A lone phenylalanine lies amid the arginines on one helical face of the globin domain-containing protein from Anaerolineae. That face, largely basic with a small nonpolar patch, is the target of a 113-residue nanobody. All structures and outcomes described here are computational predictions, with no measurement behind them.

The target sequence is: MKLTQIQIRLVQRSFGRAATKKRLVASLFYDRLMELDSTLRPMFKADMEEQGRKFLRMLALIVSHLDQPAELQRLIQTNHERHLRQGVKARREDYQTVCSAFIWALEHAFGKGFTPAMREAWQATFDFIADIATDPYATAC

The starting nanobody is: QVQLQESGGGLVQPGGSLRLSCAASGTTFDSPFPGWYRQAPGKERELVASIIGDDDLIYAESVEGRFTISRDNVKNTLYLQMNSLKPEDTAMYYCRDRDYNSWGQGTQVTVSS

Backbone model:
């Protein structure tokens, strides 16, 4: 899967806007994530803001390297392996649930300011992350 | 098109310190997601430090504890304080504003014994 330069720019710019509303985006994200699959993050409600900020920090690292493909791949694989050592086994479906929750959070934080092109760019970004992290097409190469 | 001007690089000995500055021309540098990057010969640019919004700081593992990013919104300037410099920190350093997706000319940092 390949991100276009237009998609990279849309993601990087819209993430900058999300950073100005990071507390709202984080709150919306984790509320939605718990609604979609409460088993992913059975955390106390009081910790949701900090968990959302940790997610946004990790996402900021990824977004910063979207136009630096070797560093991006290394970052994604390193983070996935670290989670495995901590006992967190993320399946591809888990990345899709996270993607759905985050896109939903952006739509609700920005309303009409969140365009179909931005939605597609974020979906492609999460698909790319999931492909790198989980290798969903295990074939002989 | 916003132009970014980096300054403060130079030649230092291992263990030395430098403070890099980045100013935006023609507009306010109020990006919610500014960062410092570096590029050593033969490598891609890597993020060195960034600020998310106004209070979350991110550092590359290789510089954590040694480098400090800060921003002065009154002076419209982004800073990188670099302490305990090592030869592997030798690179061209760039600031970047994600909203404009542009790079400046950079400022060279050379750490040699």
């Amino acid at each position: 899967m390949k991100l276009t330069q237009i998609q990279i720019r849309l993601v990087q710019r819209s993430f900058g806007r999300a950073a100005t509303k990071k507390r709202l985006v984080a709150s919306l994200f984790y509320d939605r994530l718990m609604e979609l699959d409460s088993t992913l993050r059975p955390m106390f409600k009081a910790d949701m803001e900090e968990q959302g900020r940790k997610f946004l920090r990790m996402l900021a690292l990824i977004v910063s390297h979207l136009d630096q493909p070797a560093e991006l791949q290394r970052l994604i694989q390193t983070n996935h392996e670290r989670h495995l050592r901590q006992g967190v086994k993320a399946r591809r479906e888990d990345y899709q649930t996270v993607c759905s929750a985050f896109i939903w959070a952006l739509e609700h934080a920005f309303g009409k300011g969140f365009t179909p092109a931005m939605r597609e760019a974020w979906q492609a970004t999460f698909d790319f992350i999931a492909d790198i992290a989980t290798d969903p097409y295990a074939t002989a190469c | 098109q916003v132009q970014l001007q980096e300054s403060g690089g130079g030649l230092v000995q291992p263990g030395g310190s430098l403070r890099l500055s980045c100013a935006a021309s023609g507009t306010t540098f109020d990006s919610p997601f500014p960062g410092w990057y570096r590029q050593a010969p033969g490598k891609e640019r890597e993020l060195v430090a960034s600020i998310i919004g106004d209070d979350d700081l991110i550092y590359a593992e290789s510089v954590e504890g040694r480098f400090t990013i800060s921003r002065d919104n009154v002076k419209n300037t982004l800073y990188l304080q670099m302490n305990s410099l090592k030869p592997e920190d030798t690179a061209m350093y760039y600031c970047r504003d994600r909203d404009y997706n542009s790079w400046g000319q950079g400022t060279q940092v050379t750490v040699s014994s």

Residues are numbered sequentially along each chain, without an antibody numbering scheme. In the starting model, the binder's F33 rests against that phenylalanine, F15, and the target's A60, while binder residues D55, D56 and R96 form salt bridges nearby. Each variant is built on, and compared with, the best design so far, called the template.

The I58Y variant is predicted to lose much of its affinity. In CDR2, I58 lies against the target's R57 and L61, whereas the tyrosine variant has no reliable docked position. A long, rigid ring probably fits poorly where a compact aliphatic chain sat.

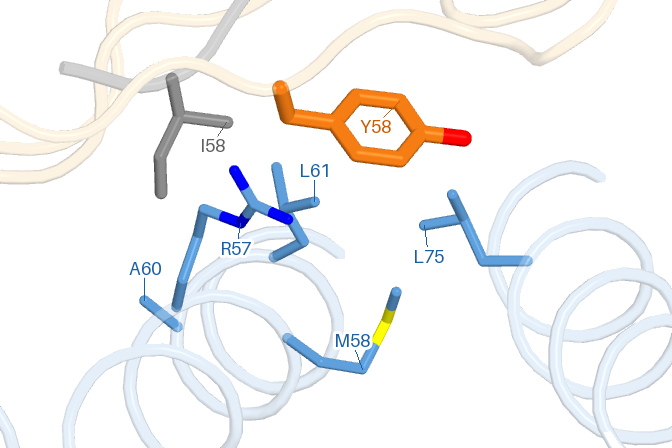
Binder mutation I58Y near target R57, A60 and L61, with the old side chain gray, the new one orange and target residues blue. Only one of the repeated predictions is pictured each time, with dashes for its possible hydrogen bonds; some don't hold up in repeat predictions, and the text doesn't count them.

Scoring of D30P with N101D places the predicted binding above the template's. Position 30, in CDR1, has no lasting contact either way. In CDR3, N101 only grazes the target's Q12 and D67, but D101 packs and forms a salt bridge with target R9. An acid suits this basic surface, though neither mutation is tested alone. Both enter the template.

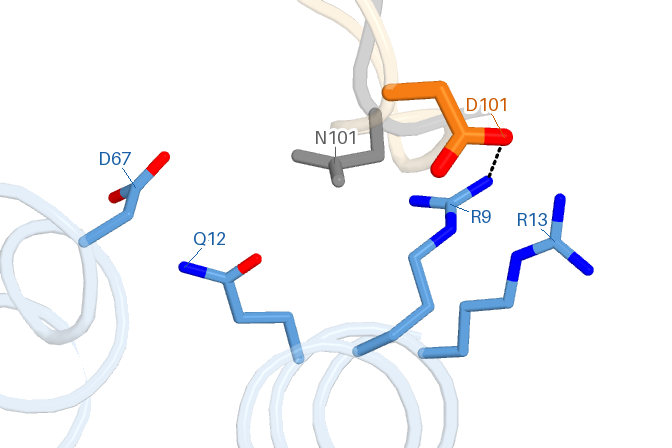
N101D beside target R9, Q12, R13 and D67.

Combining I58Y with Y100S brings a large loss in computed affinity. The template holds I58 against target R57 and L61, and Y100 of CDR3 against target Q12, but the variant cannot be placed with confidence. Since I58Y was already damaging alone, little can be inferred about the serine.

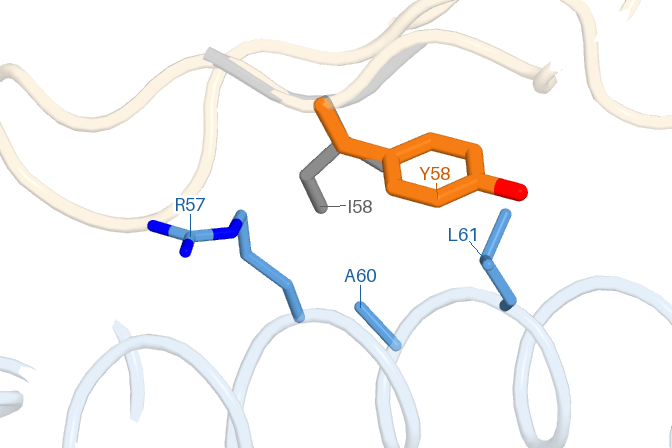
I58Y, superposed on the earlier pose, near target R57, A60 and L61.

Once G53S and D101N are made, the modelled interaction is severely undermined. G53, in CDR2, just brushes the target's A19, and D101 pairs with target R9; afterwards no convincing complex forms. Crowding at the glycine, loss of the charge, or both could be responsible.

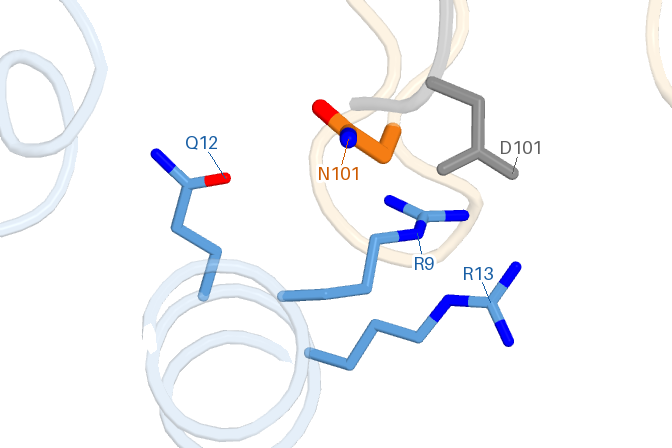
D101N, superposed on the earlier pose, near target R9, Q12 and R13.

The predicted binding of F33S is judged far worse than the template's. The CDR1 phenylalanine covers the target's F15 and A60, and with serine the docking becomes uncertain. A small polar group presumably cannot replace this nonpolar surface.

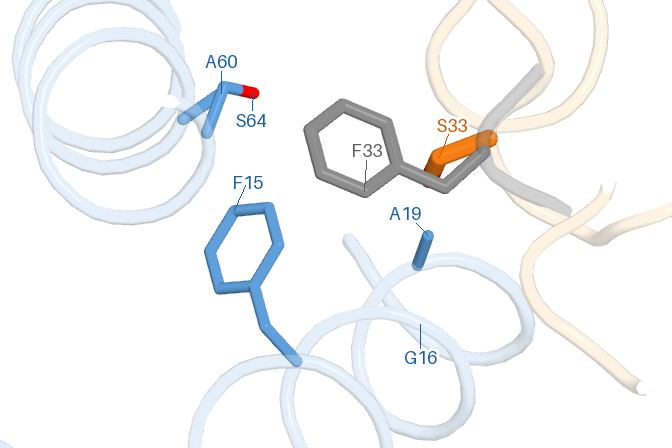
F33S, superposed on the earlier pose, facing target F15, A60 and S64.

Variant F33Y behaves in the model as a badly compromised binder. The ring still meets target F15 and A60, adds G16, and hydrogen-bonds to the A60 backbone and to S64. The binder's D55 also gains target R23, and its R98 gains target Q12. These additions do not explain the loss, although a hydroxyl may be costly to bury here. Together with F33S, the result suggests a need for a large, wholly nonpolar side chain.

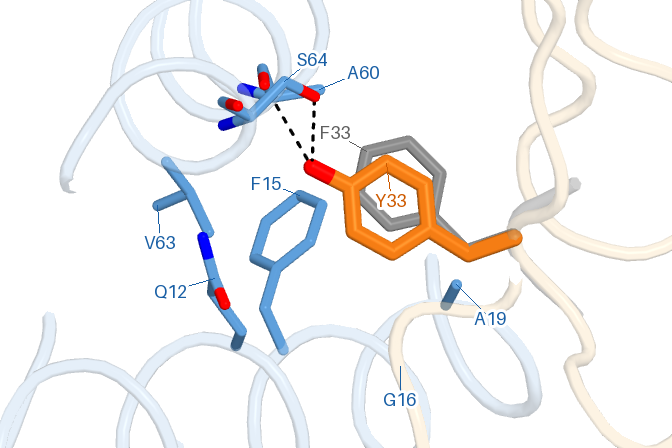
F33Y among target F15, G16, A60 and S64.

The double variant D55N and D99A is expected to lose affinity sharply. In the template, D55 of CDR2 pairs with target K22, and D99 of CDR3 lightly touches target R9 and R13. The variant finds no dependable pose. Removing acids opposite a basic face is a plausible cause, but their shares cannot be separated.

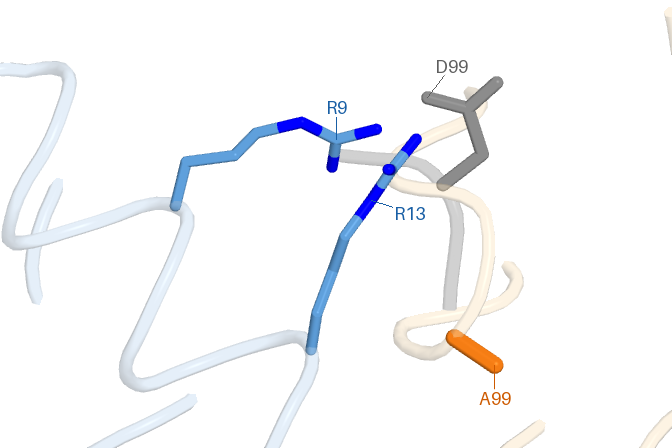
D99A, superposed on the earlier pose, near target R9 and R13.

G53N with L57I falls far below the template in predicted binding. Both CDR2 residues have only marginal contact, G53 with the target's A19 and L57 with the target's R57, yet the variant no longer docks convincingly. The contacts explain little; the loop may depend on glycine's small size or backbone freedom.

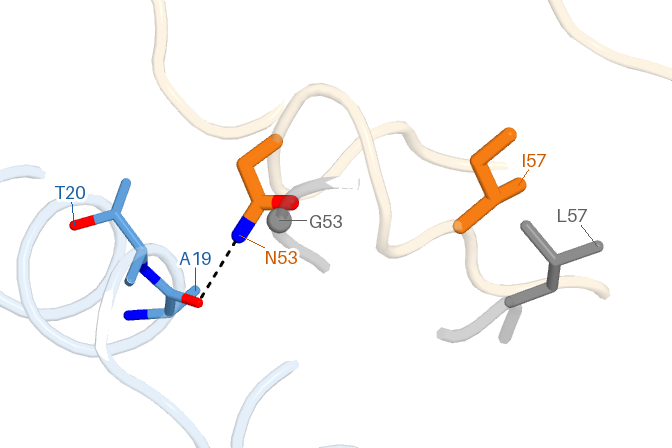
G53N and L57I, with target A19 and T20.

Y100S, now made alone, gives a loss in computed affinity. The serine does not keep the tyrosine's contact with target Q12, while the binder's R98 takes up packing there and hydrogen-bonds to target Q12 and S64. With contacts both lost and gained, the cause is unclear.

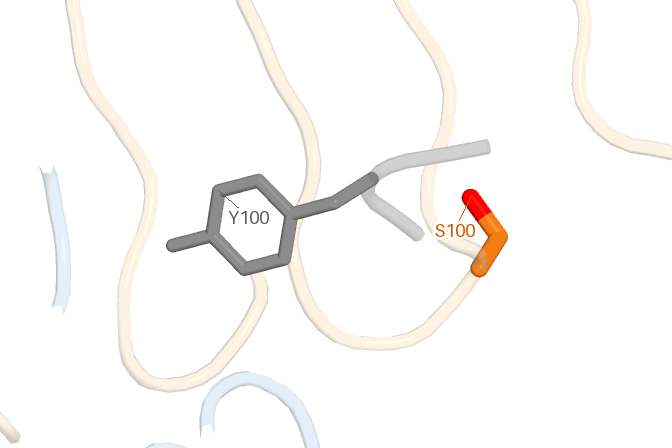
Y100S, with the earlier binder superposed on the new pose and no target residue near enough to show.

With D56F and D101G in place, the predicted interaction is greatly weakened. D56, in CDR2, lies against target K22 and pairs with target R57, while D101 pairs with target R9. No trustworthy pose remains. Neither replacement can balance a positive charge, and either could account for the result.

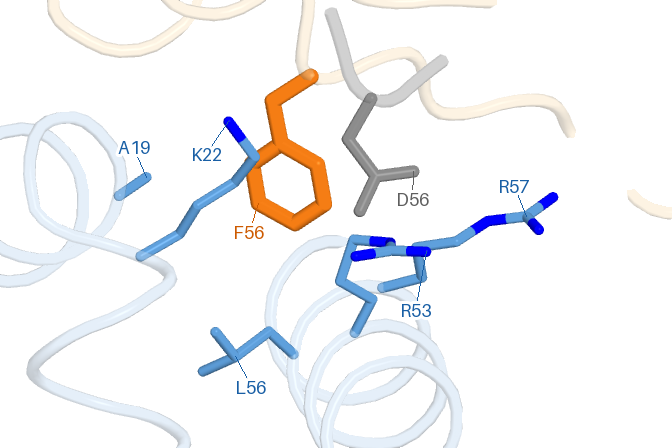
D56F near target K22, R53 and R57.

The modelled binding of R96D is judged much worse. R96, at the base of CDR3, forms a salt bridge with the target's D67, and the reversed charge leaves the binder without a settled position. Repulsion from D67 is a likely reason, so an acid need not suit every part of a basic site.

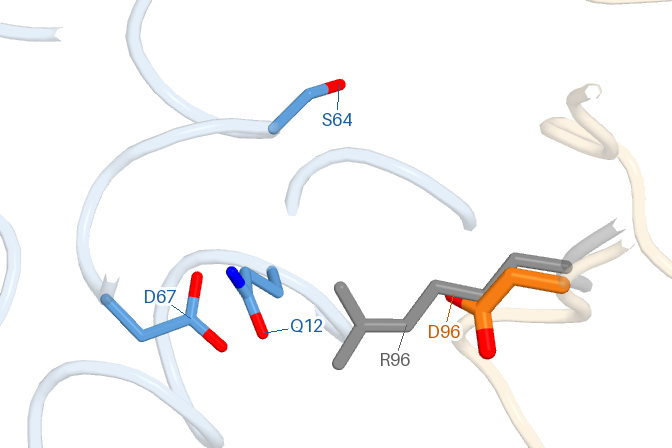
R96D near target Q12, S64 and D67.

The variant carrying P34I and R98K is predicted to be an improved binder. Position 34, in CDR1, has no stable target contact before or after. In CDR3, R98 merely skims target R13, whereas K98 packs against target Q12. The pose also shifts: the binder's P32 leaves target T20, and its F33 exchanges target F15 and A60 for Q12, G16 and S64. Replacing proline may let CDR1 reseat, but the gain belongs to the pair, which is carried forward.

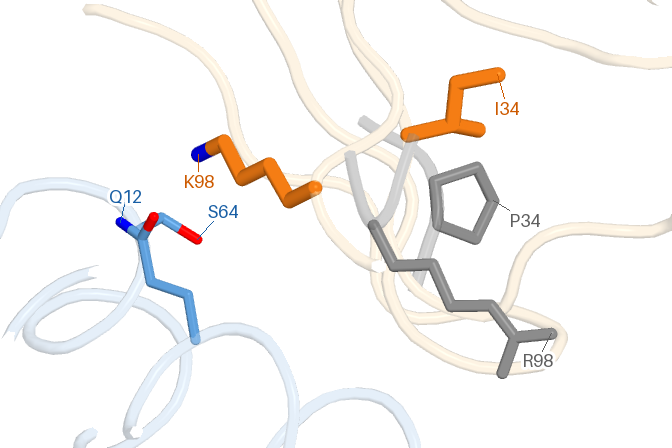
R98K and P34I, with target Q12 and S64.

G53V together with D99F loses heavily in predicted affinity. In the new template, G53 skirts the target's G16, A19 and T20, while D99 makes a backbone hydrogen bond with target R13 and a salt bridge with target R17. The variant has no credible placement, perhaps through added bulk, lost charge or both.

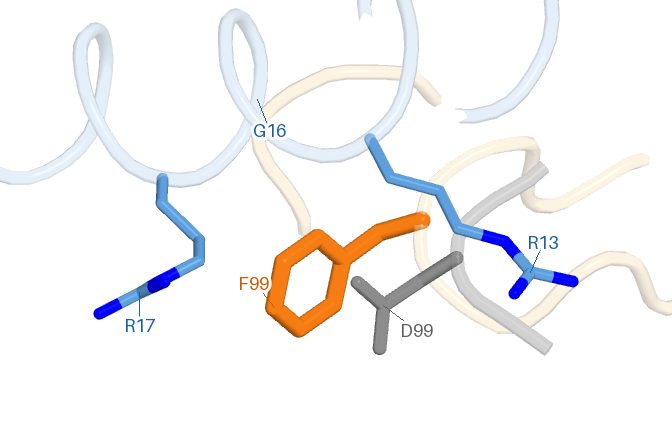
D99F near target R13, G16 and R17.

Scoring of I58V puts its expected binding about level with the template's. Valine preserves the isoleucine's packing on target A60, L61 and S64, and the binder's F33 additionally reaches target V63. Given the earlier tyrosine, this position appears to prefer a compact, branched chain. The template keeps I58.

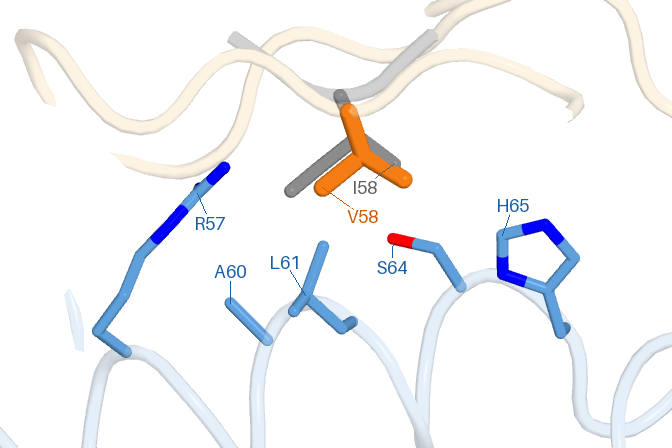
I58V against target A60, L61 and S64.

Variant D56S shows a loss in modelled affinity. The aspartate's salt bridges to target K22 and R57 vanish, as does the backbone hydrogen bond between binder L57 and target R57. The binder's P32 and F33 gain target R17 and V63, respectively, and its R96 moves away from target R9, evidently without compensating. This single mutation supports a role for the charge at position 56.

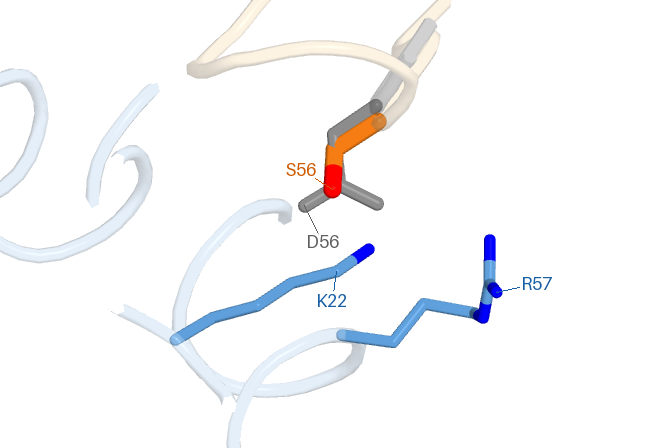
D56S beside target K22 and R57.

Once Y100R is made, the predicted interaction is strengthened. Neither tyrosine nor arginine holds a steady target contact in this pose. The binder's F33 gains target V63, but its E61 and R96 lose salt bridges to target R74 and D67, respectively, and its D101 stops packing on target R9 while keeping their salt bridge. These changes do not explain the gain, which may be indirect. The mutation is retained.

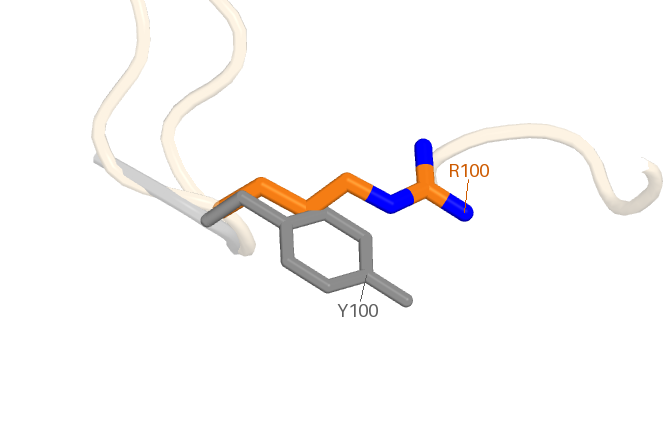
Y100R, with no target residue near enough to show.

This variant is the best overall. It carries D30P, P34I, R98K, Y100R and N101D, has a confidently modelled interface, and is predicted to bind far better than the starting nanobody.

Its sequence is: QVQLQESGGGLVQPGGSLRLSCAASGTTFPSPFIGWYRQAPGKERELVASIIGDDDLIYAESVEGRFTISRDNVKNTLYLQMNSLKPEDTAMYYCRDKDRDSWGQGTQVTVSS

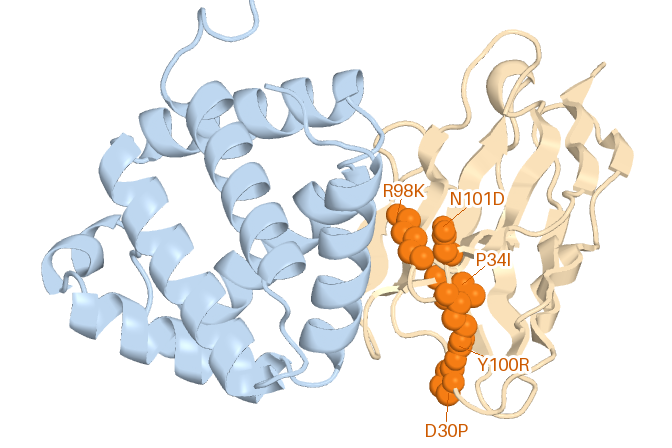
The final complex, with the target pale blue, the binder pale orange and side chains that differ from the start as orange spheres.

For this target, the predictions favor a nonpolar center bordered by acids. Binder position 33 needs phenylalanine over serine or tyrosine, and finally rests on target Q12, G16, V63 and S64. Position 58 takes isoleucine or valine against target A60, L61 and S64, while the binder's I52, never mutated, covers target F15. Aspartates at binder positions 55, 56, 99 and 101 meet target K22, R57, R17 and R9, respectively, although only position 56 is tested alone. Lysine at 98 with isoleucine at 34 is favored as a pair, as is arginine at 100 for reasons that remain unclear. The predictions argue against tyrosine at 58, serine at 100, an acid at 96 and removal of the bordering aspartates. Glycine 53 also seems best left alone, though every unfavorable replacement there comes with a second mutation.